Client: The target is a SnoaL-like domain-containing protein from Helotiales.

Target sequence: MAKSKTSEEVSVLAAIQSFSDAIKENSAESLRSLTLSSGSCTRTGINPSSHVNISQAELVGYISDAAKYGDIEGRFDPDEALVKVDGDLAMVWTAWTSFKAGEMTHKGRIVFVLAKSKDDGKWLIVSMPITWSPFE

Starting minibinder: SIAGRRFRNAEEIREFIAELKAEMSRLQDQMEEVLERPDDNANREYRRLLRRFFRVGEMHDEAMELLAAA

The two are predicted to dock like this:
Amino acid sequence: MAKSKTSEEVSVLAAIQSFSDAIKENSAESLRSLTLSSGSCTRTGINPSSHVNISQAELVGYISDAAKYGDIEGRFDPDEALVKVDGDLAMVWTAWTSFKAGEMTHKGRIVFVLAKSKDDGKWLIVSMPITWSPFE
Amino acid sequence: SIAGRRFRNAEEIREFIAELKAEMSRLQDQMEEVLERPDDNANREYRRLLRRFFRVGEMHDEAMELLAAA
């Protein structure tokens, strides 16, 4: 029998689902509201010299501009994602697949790091190291 | 005019939009290639391509507005 999720784990996964939904909706406003603009997104390369670090604000801009010439989507399975929560800090380890015009373009792994806002209790994505490769 | 280009009709604007979309797609491919090279300059090159990608996106937005007004 699979372990039940706590209410906080559900809330954390809901934030990731909202991020996925915001990509599909091409909503830069929603993406900005879910992410810390100064947070880092590390794209892993083939070796350490190829790793690239950009801000989450830059990632949001890239996603928004990429949607201008085709539907894009990022998907994950919340039942397969690993969630850890400790107080105001959370982590989600999950497979992630990217789609363009309904066809898979990339697959890989994201680690989402989240912090809970003291002001409203909402989970904010503060970094997302990513590794994936083009889907053949 | 956009980036020094003048357009006589909506068809020329549509052709320009198609060029911009193709350029954005090429830039995406180039950014992905950066991750495949063992290059100490990968971060700098990726960011240079990303800035160019944003500039092309702005031209696309301007072209779309011009098309809507044509």

Consultant: Every structure and binding effect described here is computed, not measured.

Client: What does L35T/R37Q do? Binder L35 rests on target R43, G45 and V52 and shares a backbone hydrogen bond with I46; binder R37 makes a backbone hydrogen bond to target S50.

Consultant: This mutant is a far poorer predicted binder than the starting design, our baseline. It has no reliable placement on the target. Threonine may be too short and polar to replace leucine, though either edit could be responsible.

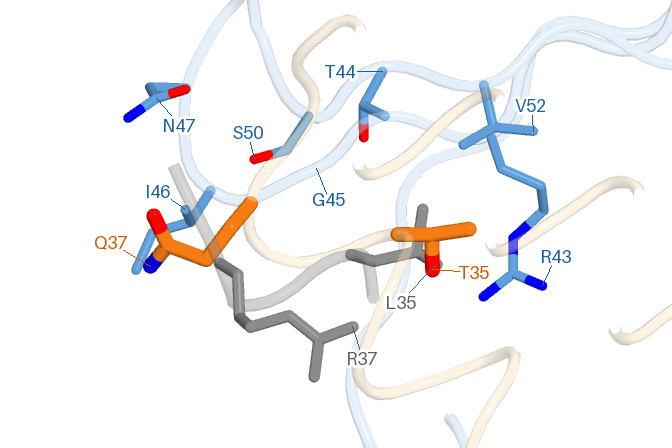
L35T/R37Q overlaid on the baseline pose near target R43, S50 and V52, with old side chains gray, new ones orange and target residues blue. Dashes in these pictures mark polar contacts in a single prediction; only those that persist from model to model count as bonds in the text.

Client: And S25D/L50F? Binder S25 grazes target Y69, while binder L50 sits against target I54 and Y62.

Consultant: It underperforms badly in silico, and its pose is uncertain. Phenylalanine might crowd the space leucine fills, or aspartate might be unwelcome beside the target's tyrosine ring.

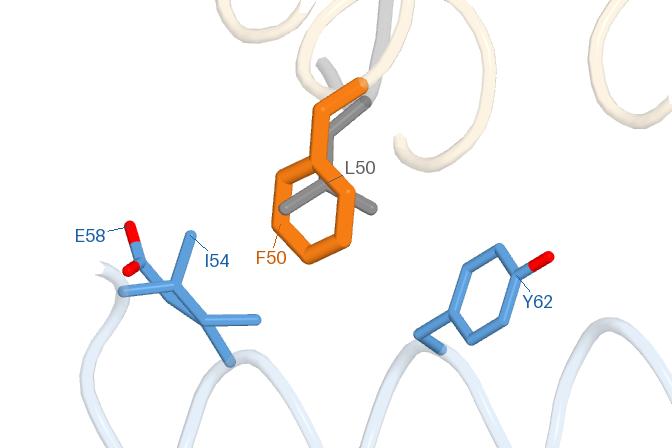
L50F beside target I54, E58 and Y62.

Client: L35I/L50S changes both leucines, which cover target V52 and Y62 respectively, among other residues.

Consultant: The pair is predicted to be strongly deleterious, with no dependable complex. Serine probably gives up hydrophobic contact, and isoleucine's branching near the backbone may fit less well.

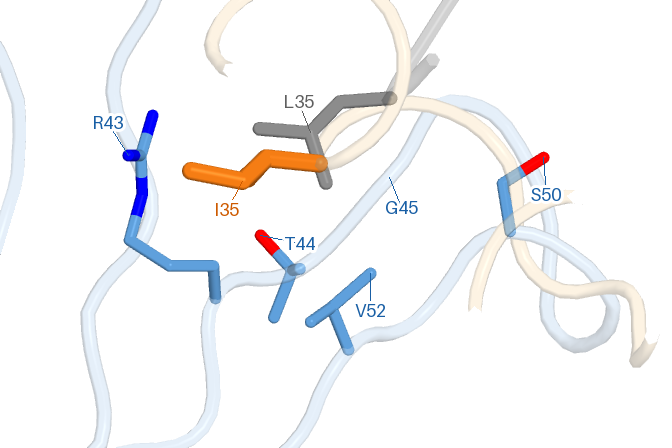
L35I overlaid on the baseline pose near target R43, G45 and V52.

Client: What about R37N/H60F? The binder's loop residue R37 bonds to target S50, and its H60 leans on target K68.

Consultant: It is much less likely to bind, by the model. No clear pose emerges, so contacts cannot tell us which edit matters.

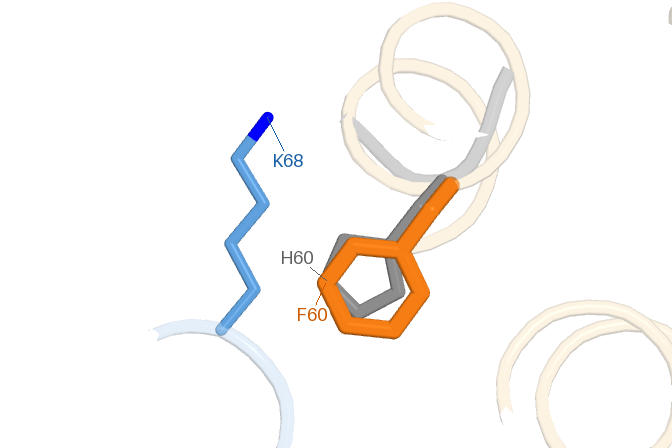
H60F overlaid on the baseline pose beside target K68.

Client: R37M/N43L alters that loop contact with target S50, plus binder N43, which skims target H51, V52 and N53.

Consultant: This mutant is far inferior by the score and lacks a trustworthy pose. Every replacement of binder R37 so far fares badly, suggesting that arginine matters, but each comes with another edit.

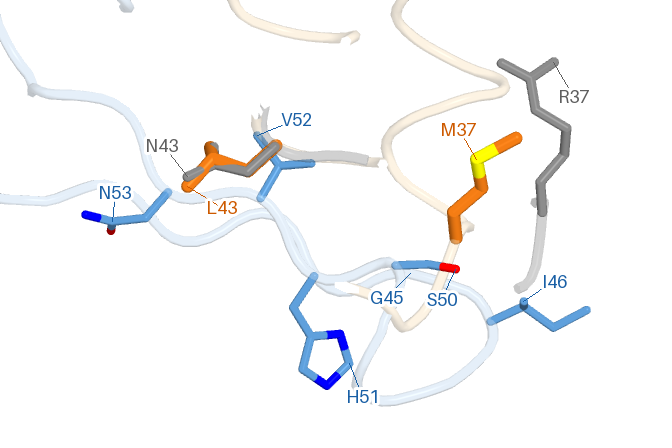
R37M/N43L overlaid on the baseline pose near target S50, H51, V52 and N53.

Client: How does M24R/G57A fare? Binder M24 touches target D65 and Y69, and binder G57 has a backbone hydrogen bond to target K68.

Consultant: It underperforms in silico. Binder R24 keeps target Y69 and forms a salt bridge with D65, but binder A57 loses the bond to target K68. Binder Q28 also leaves target Y69, and the backbone bond to target I46 disappears. The added bulk may shift the helices, outweighing the new charge pair.

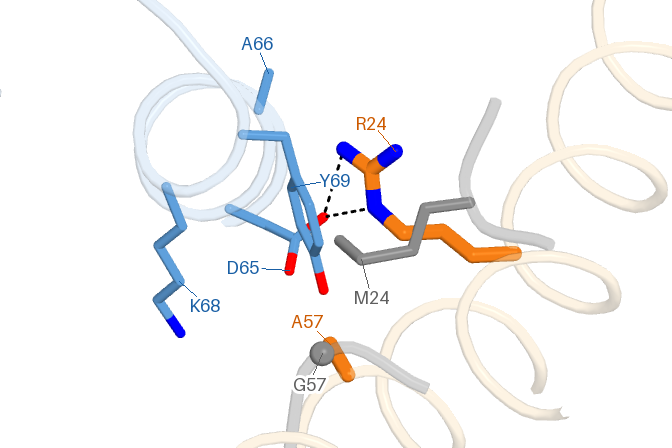
M24R/G57A beside target D65, K68 and Y69.

Client: And M31F/F53W? Both original residues contact target Y62, and the phenylalanine also meets target D65 and A66.

Consultant: The result is a much poorer predicted binder that cannot be placed reliably. There may be no room for larger rings around target Y62.

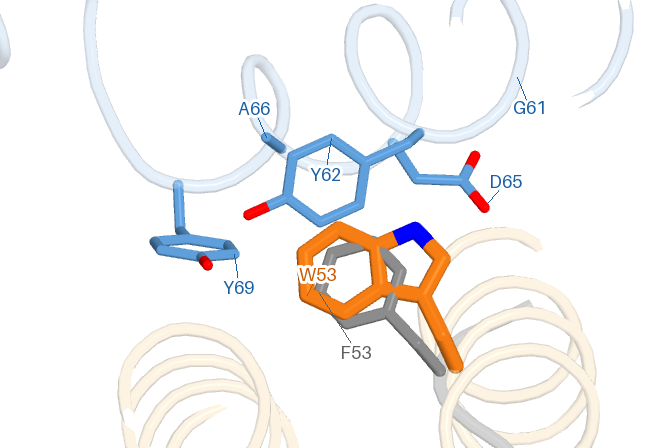
F53W overlaid on the baseline pose near target Y62, D65 and A66.

Client: S25K/R47K replaces the serine near target Y69 and the arginine that forms a salt bridge with target E58.

Consultant: It is a far better predicted binder and becomes the baseline. Binder K25 lies against target Y69, while binder K47 keeps the bridge and adds contact with target I54. Lysine's flexible hydrocarbon stem plausibly supplies packing at both sites, though neither edit is isolated. Binder M24 and F54 lose contact with target D65 and Y62, respectively.

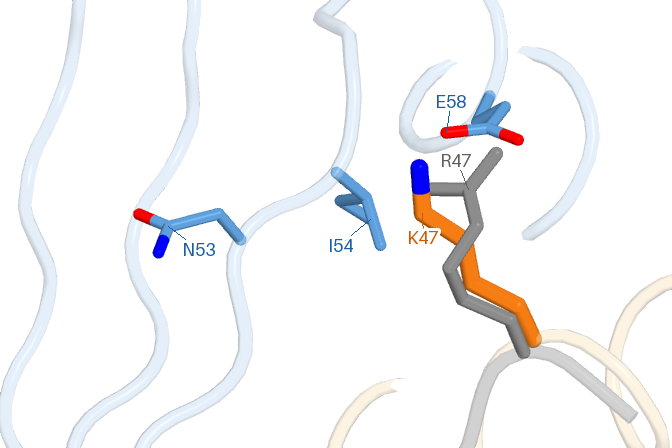
R47K beside target N53, I54 and E58.

Client: What of K25E/E36H? Binder K25 now rests on target Y69, and binder E36 brushes target I46.

Consultant: By the score it is far inferior, and no convincing pose remains. Aspartate at binder position 25 also accompanies a large drop, so negative charge may suit that spot poorly, although the histidine could contribute.

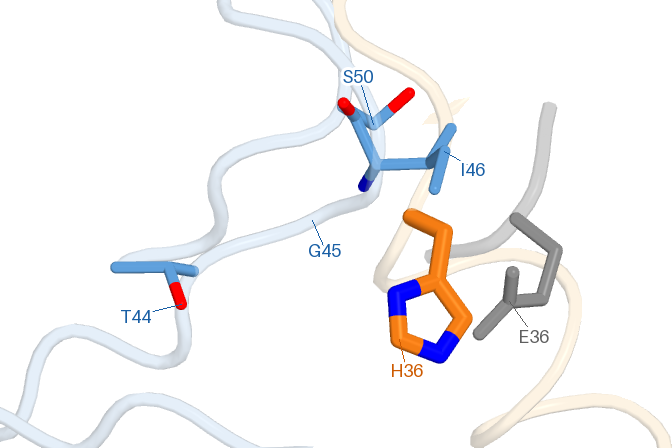
E36H overlaid on the baseline pose near target G45, I46 and S50.

Client: K25R/K47R swaps the lysine on target Y69, and the one on target I54 and E58, for arginines.

Consultant: The swap is predicted to be deleterious. Binder R25 still touches target Y69, but binder R47 trades its contacts for a hydrogen bond to the backbone of target N53, which binder N43 loses. Gains at target S49 and Y62 apparently fail to compensate. Charge is unchanged, so side-chain shape probably matters.

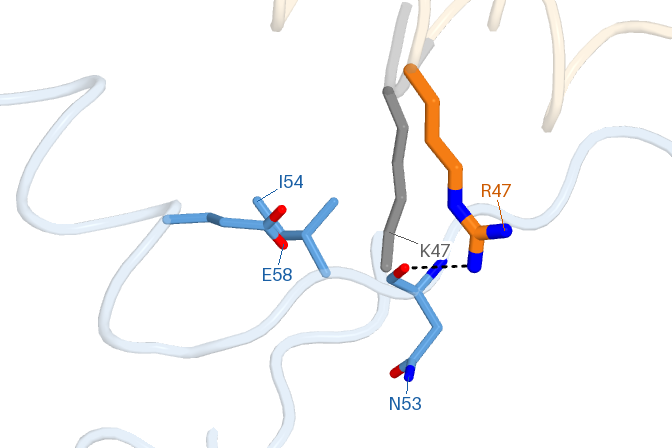
K47R beside target N53, I54 and E58.

Client: And Q28D/D39A? Binder Q28 touches and hydrogen-bonds to target Y62 and Y69; binder D39 has a backbone hydrogen bond to target S49.

Consultant: By the model, this mutant is far less likely to bind, and its placement is unresolved. Either shortening the glutamine or disturbing the binder's loop could be the cause.

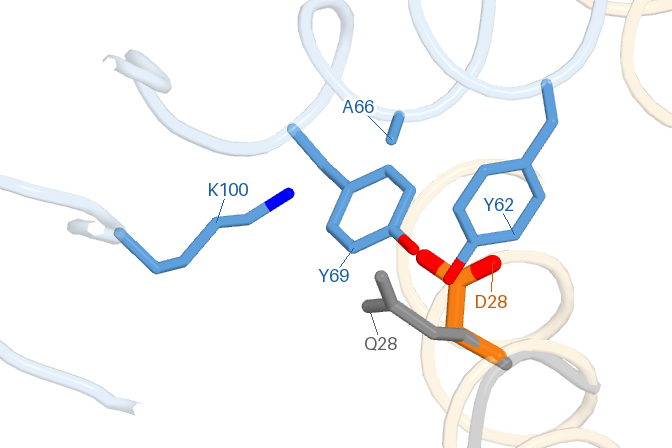
Q28D overlaid on the baseline pose near target Y62, Y69 and K100.

Client: Q28D/N43Q pairs the same edit with one at binder N43, which in this baseline touches target V52 and bonds to the backbone of N53.

Consultant: It outperforms the baseline in silico, and both edits carry forward. Binder D28 holds both tyrosines and adds a salt bridge to target K100, a plausible source of the gain. Binder Q43 keeps only the backbone bond, and binder K47 leaves target I54. The contrast points to D39A as the previous mutant's liability.

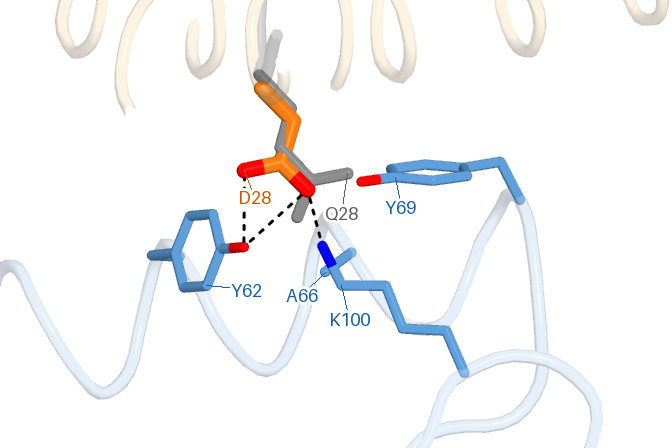
Q28D beside target Y62, Y69 and K100.

Client: What happens with K25L/F53R? Both old residues touch target Y69, and the phenylalanine also covers target Y62, D65 and A66.

Consultant: These edits are predicted to be highly deleterious. Binder L25 has no lasting contact, while binder R53 stays on target Y62 and pairs with D65. Other contacts appear, but binder D28 loses target Y69 and K100. The new salt bridge seems a poor exchange for that network.

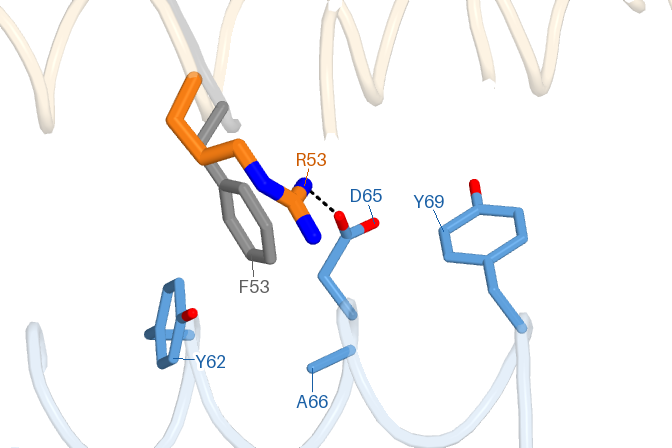
F53R beside target Y62, D65, A66 and Y69.

Client: And M24L/E32D? Binder M24 sits on target Y69. Binder E32 forms a salt bridge with target R43, and touches and hydrogen-bonds to H106.

Consultant: This mutant is superior by the score and is the new baseline. Binder L24 keeps target Y69, though binder F53 loses it; binder D32 keeps target H106 without the bridge. The contacts don't explain the gain. Perhaps less flexible side chains cost less to hold in place.

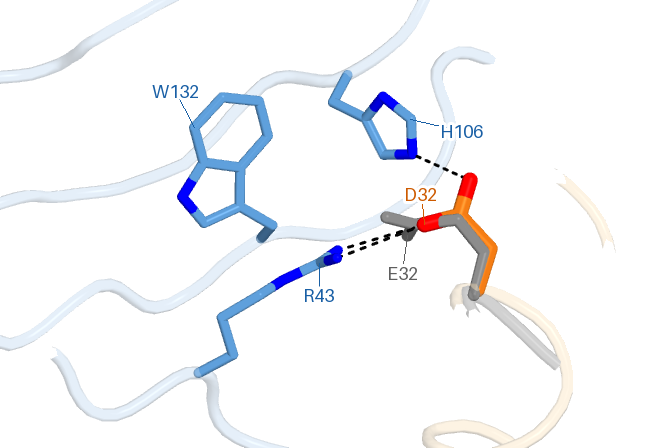
E32D beside target R43, H106 and W132.

Client: M31A/L35I changes the methionine on target Y62 and the leucine on target R43 and V52.

Consultant: It underperforms severely in silico. Binder I35 retains those neighbours, but binder A31 hardly reaches target Y62. Binder D28 stops packing on that ring, and hydrogen bonds to target S50 and R43 vanish. Alanine probably leaves a gap, although L35I also appears in an earlier poor mutant.

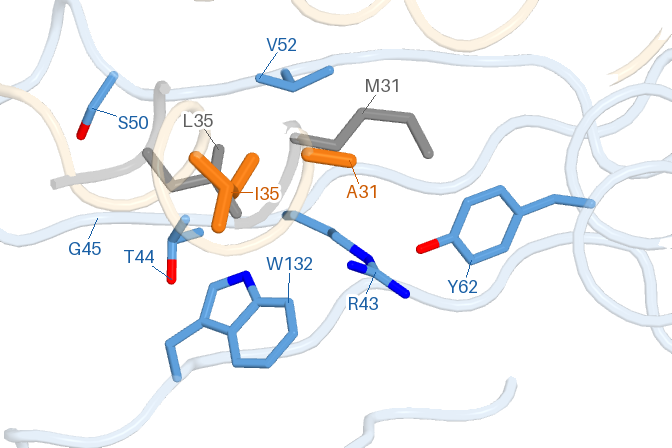
M31A/L35I beside target R43, V52 and Y62.

Client: What about M31R/Q43H, at the same contact with target Y62 and the bond to the backbone of target N53?

Consultant: It is a much poorer predicted binder, without a credible pose. Phenylalanine, alanine and arginine at binder position 31 all accompany large drops, suggesting that methionine's size and pliable, nonpolar chain fit best, though the partner edits cloud this.

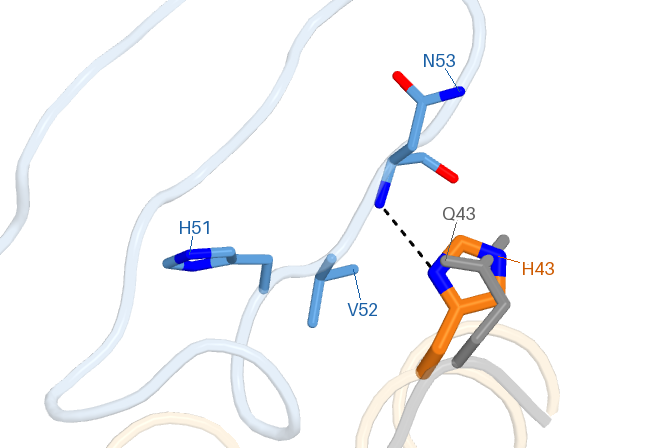
Q43H beside target H51, V52 and N53.

Client: And L24M/D39G? Binder L24 contacts target Y69, while binder D39 now only brushes target S49 and S50.

Consultant: The model makes it far less likely to bind and finds no settled pose. Earlier baselines tolerate methionine, so glycine is the likelier cause. Together with D39A, this suggests that the aspartate supports the loop's shape despite little target contact.

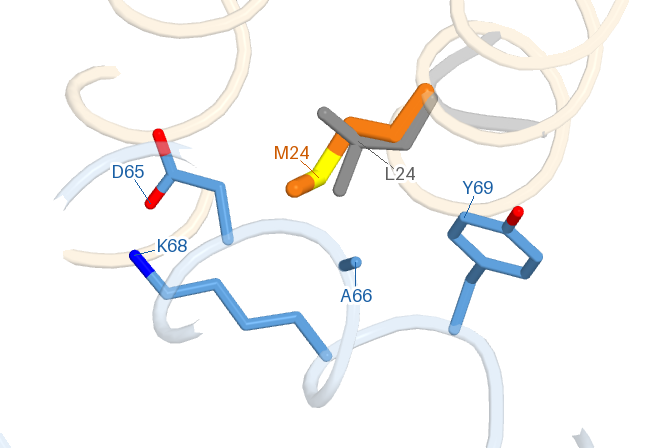
L24M overlaid on the baseline pose near target D65, K68 and Y69.

Client: Which design is best overall?

Consultant: The one carrying M24L/S25K/Q28D/E32D/N43Q/R47K. It is a far better predicted binder than the start, with a confidently modelled interface.

Final sequence: SIAGRRFRNAEEIREFIAELKAELKRLDDQMDEVLERPDDNAQREYKRLLRRFFRVGEMHDEAMELLAAA

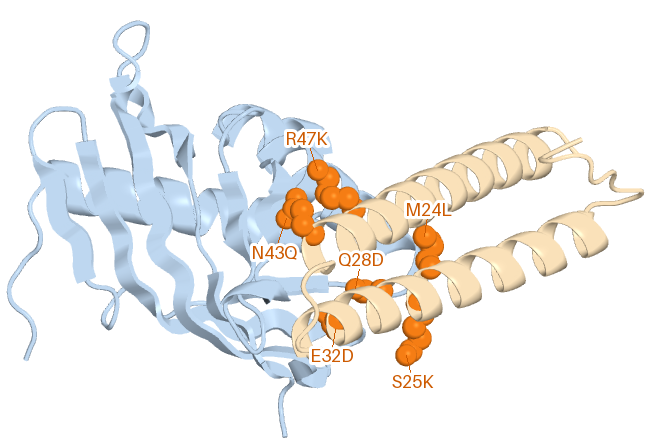
The final complex, with the target pale blue, the binder pale orange and side chains that differ from the start as orange spheres.

Client: So what does this target want from a binder?

Consultant: The predictions favor a close fit around target Y62 and Y69. Nonpolar binder M31, L50 and F53 surround the first ring, and binder K21, L24 and K25 lie against the second. A short acid at binder position 28 hydrogen-bonds to both and pairs with target K100.

Around that core, they favor binder L35 and Y46 against target R43 and V52, lysine at binder position 47 facing target E58, and binder D61 facing target K68. Polar binder D32 and Q43 bond to target H106 and the backbone of target N53, respectively. The binder's loop appears to do best keeping R37 and D39.

Because the edits come in pairs, the cautions are inferences. The predictions disfavor larger rings or much smaller side chains around target Y62, arginine in place of the binder's nonpolar contacts, acids at binder position 25, and threonine or isoleucine at binder position 35.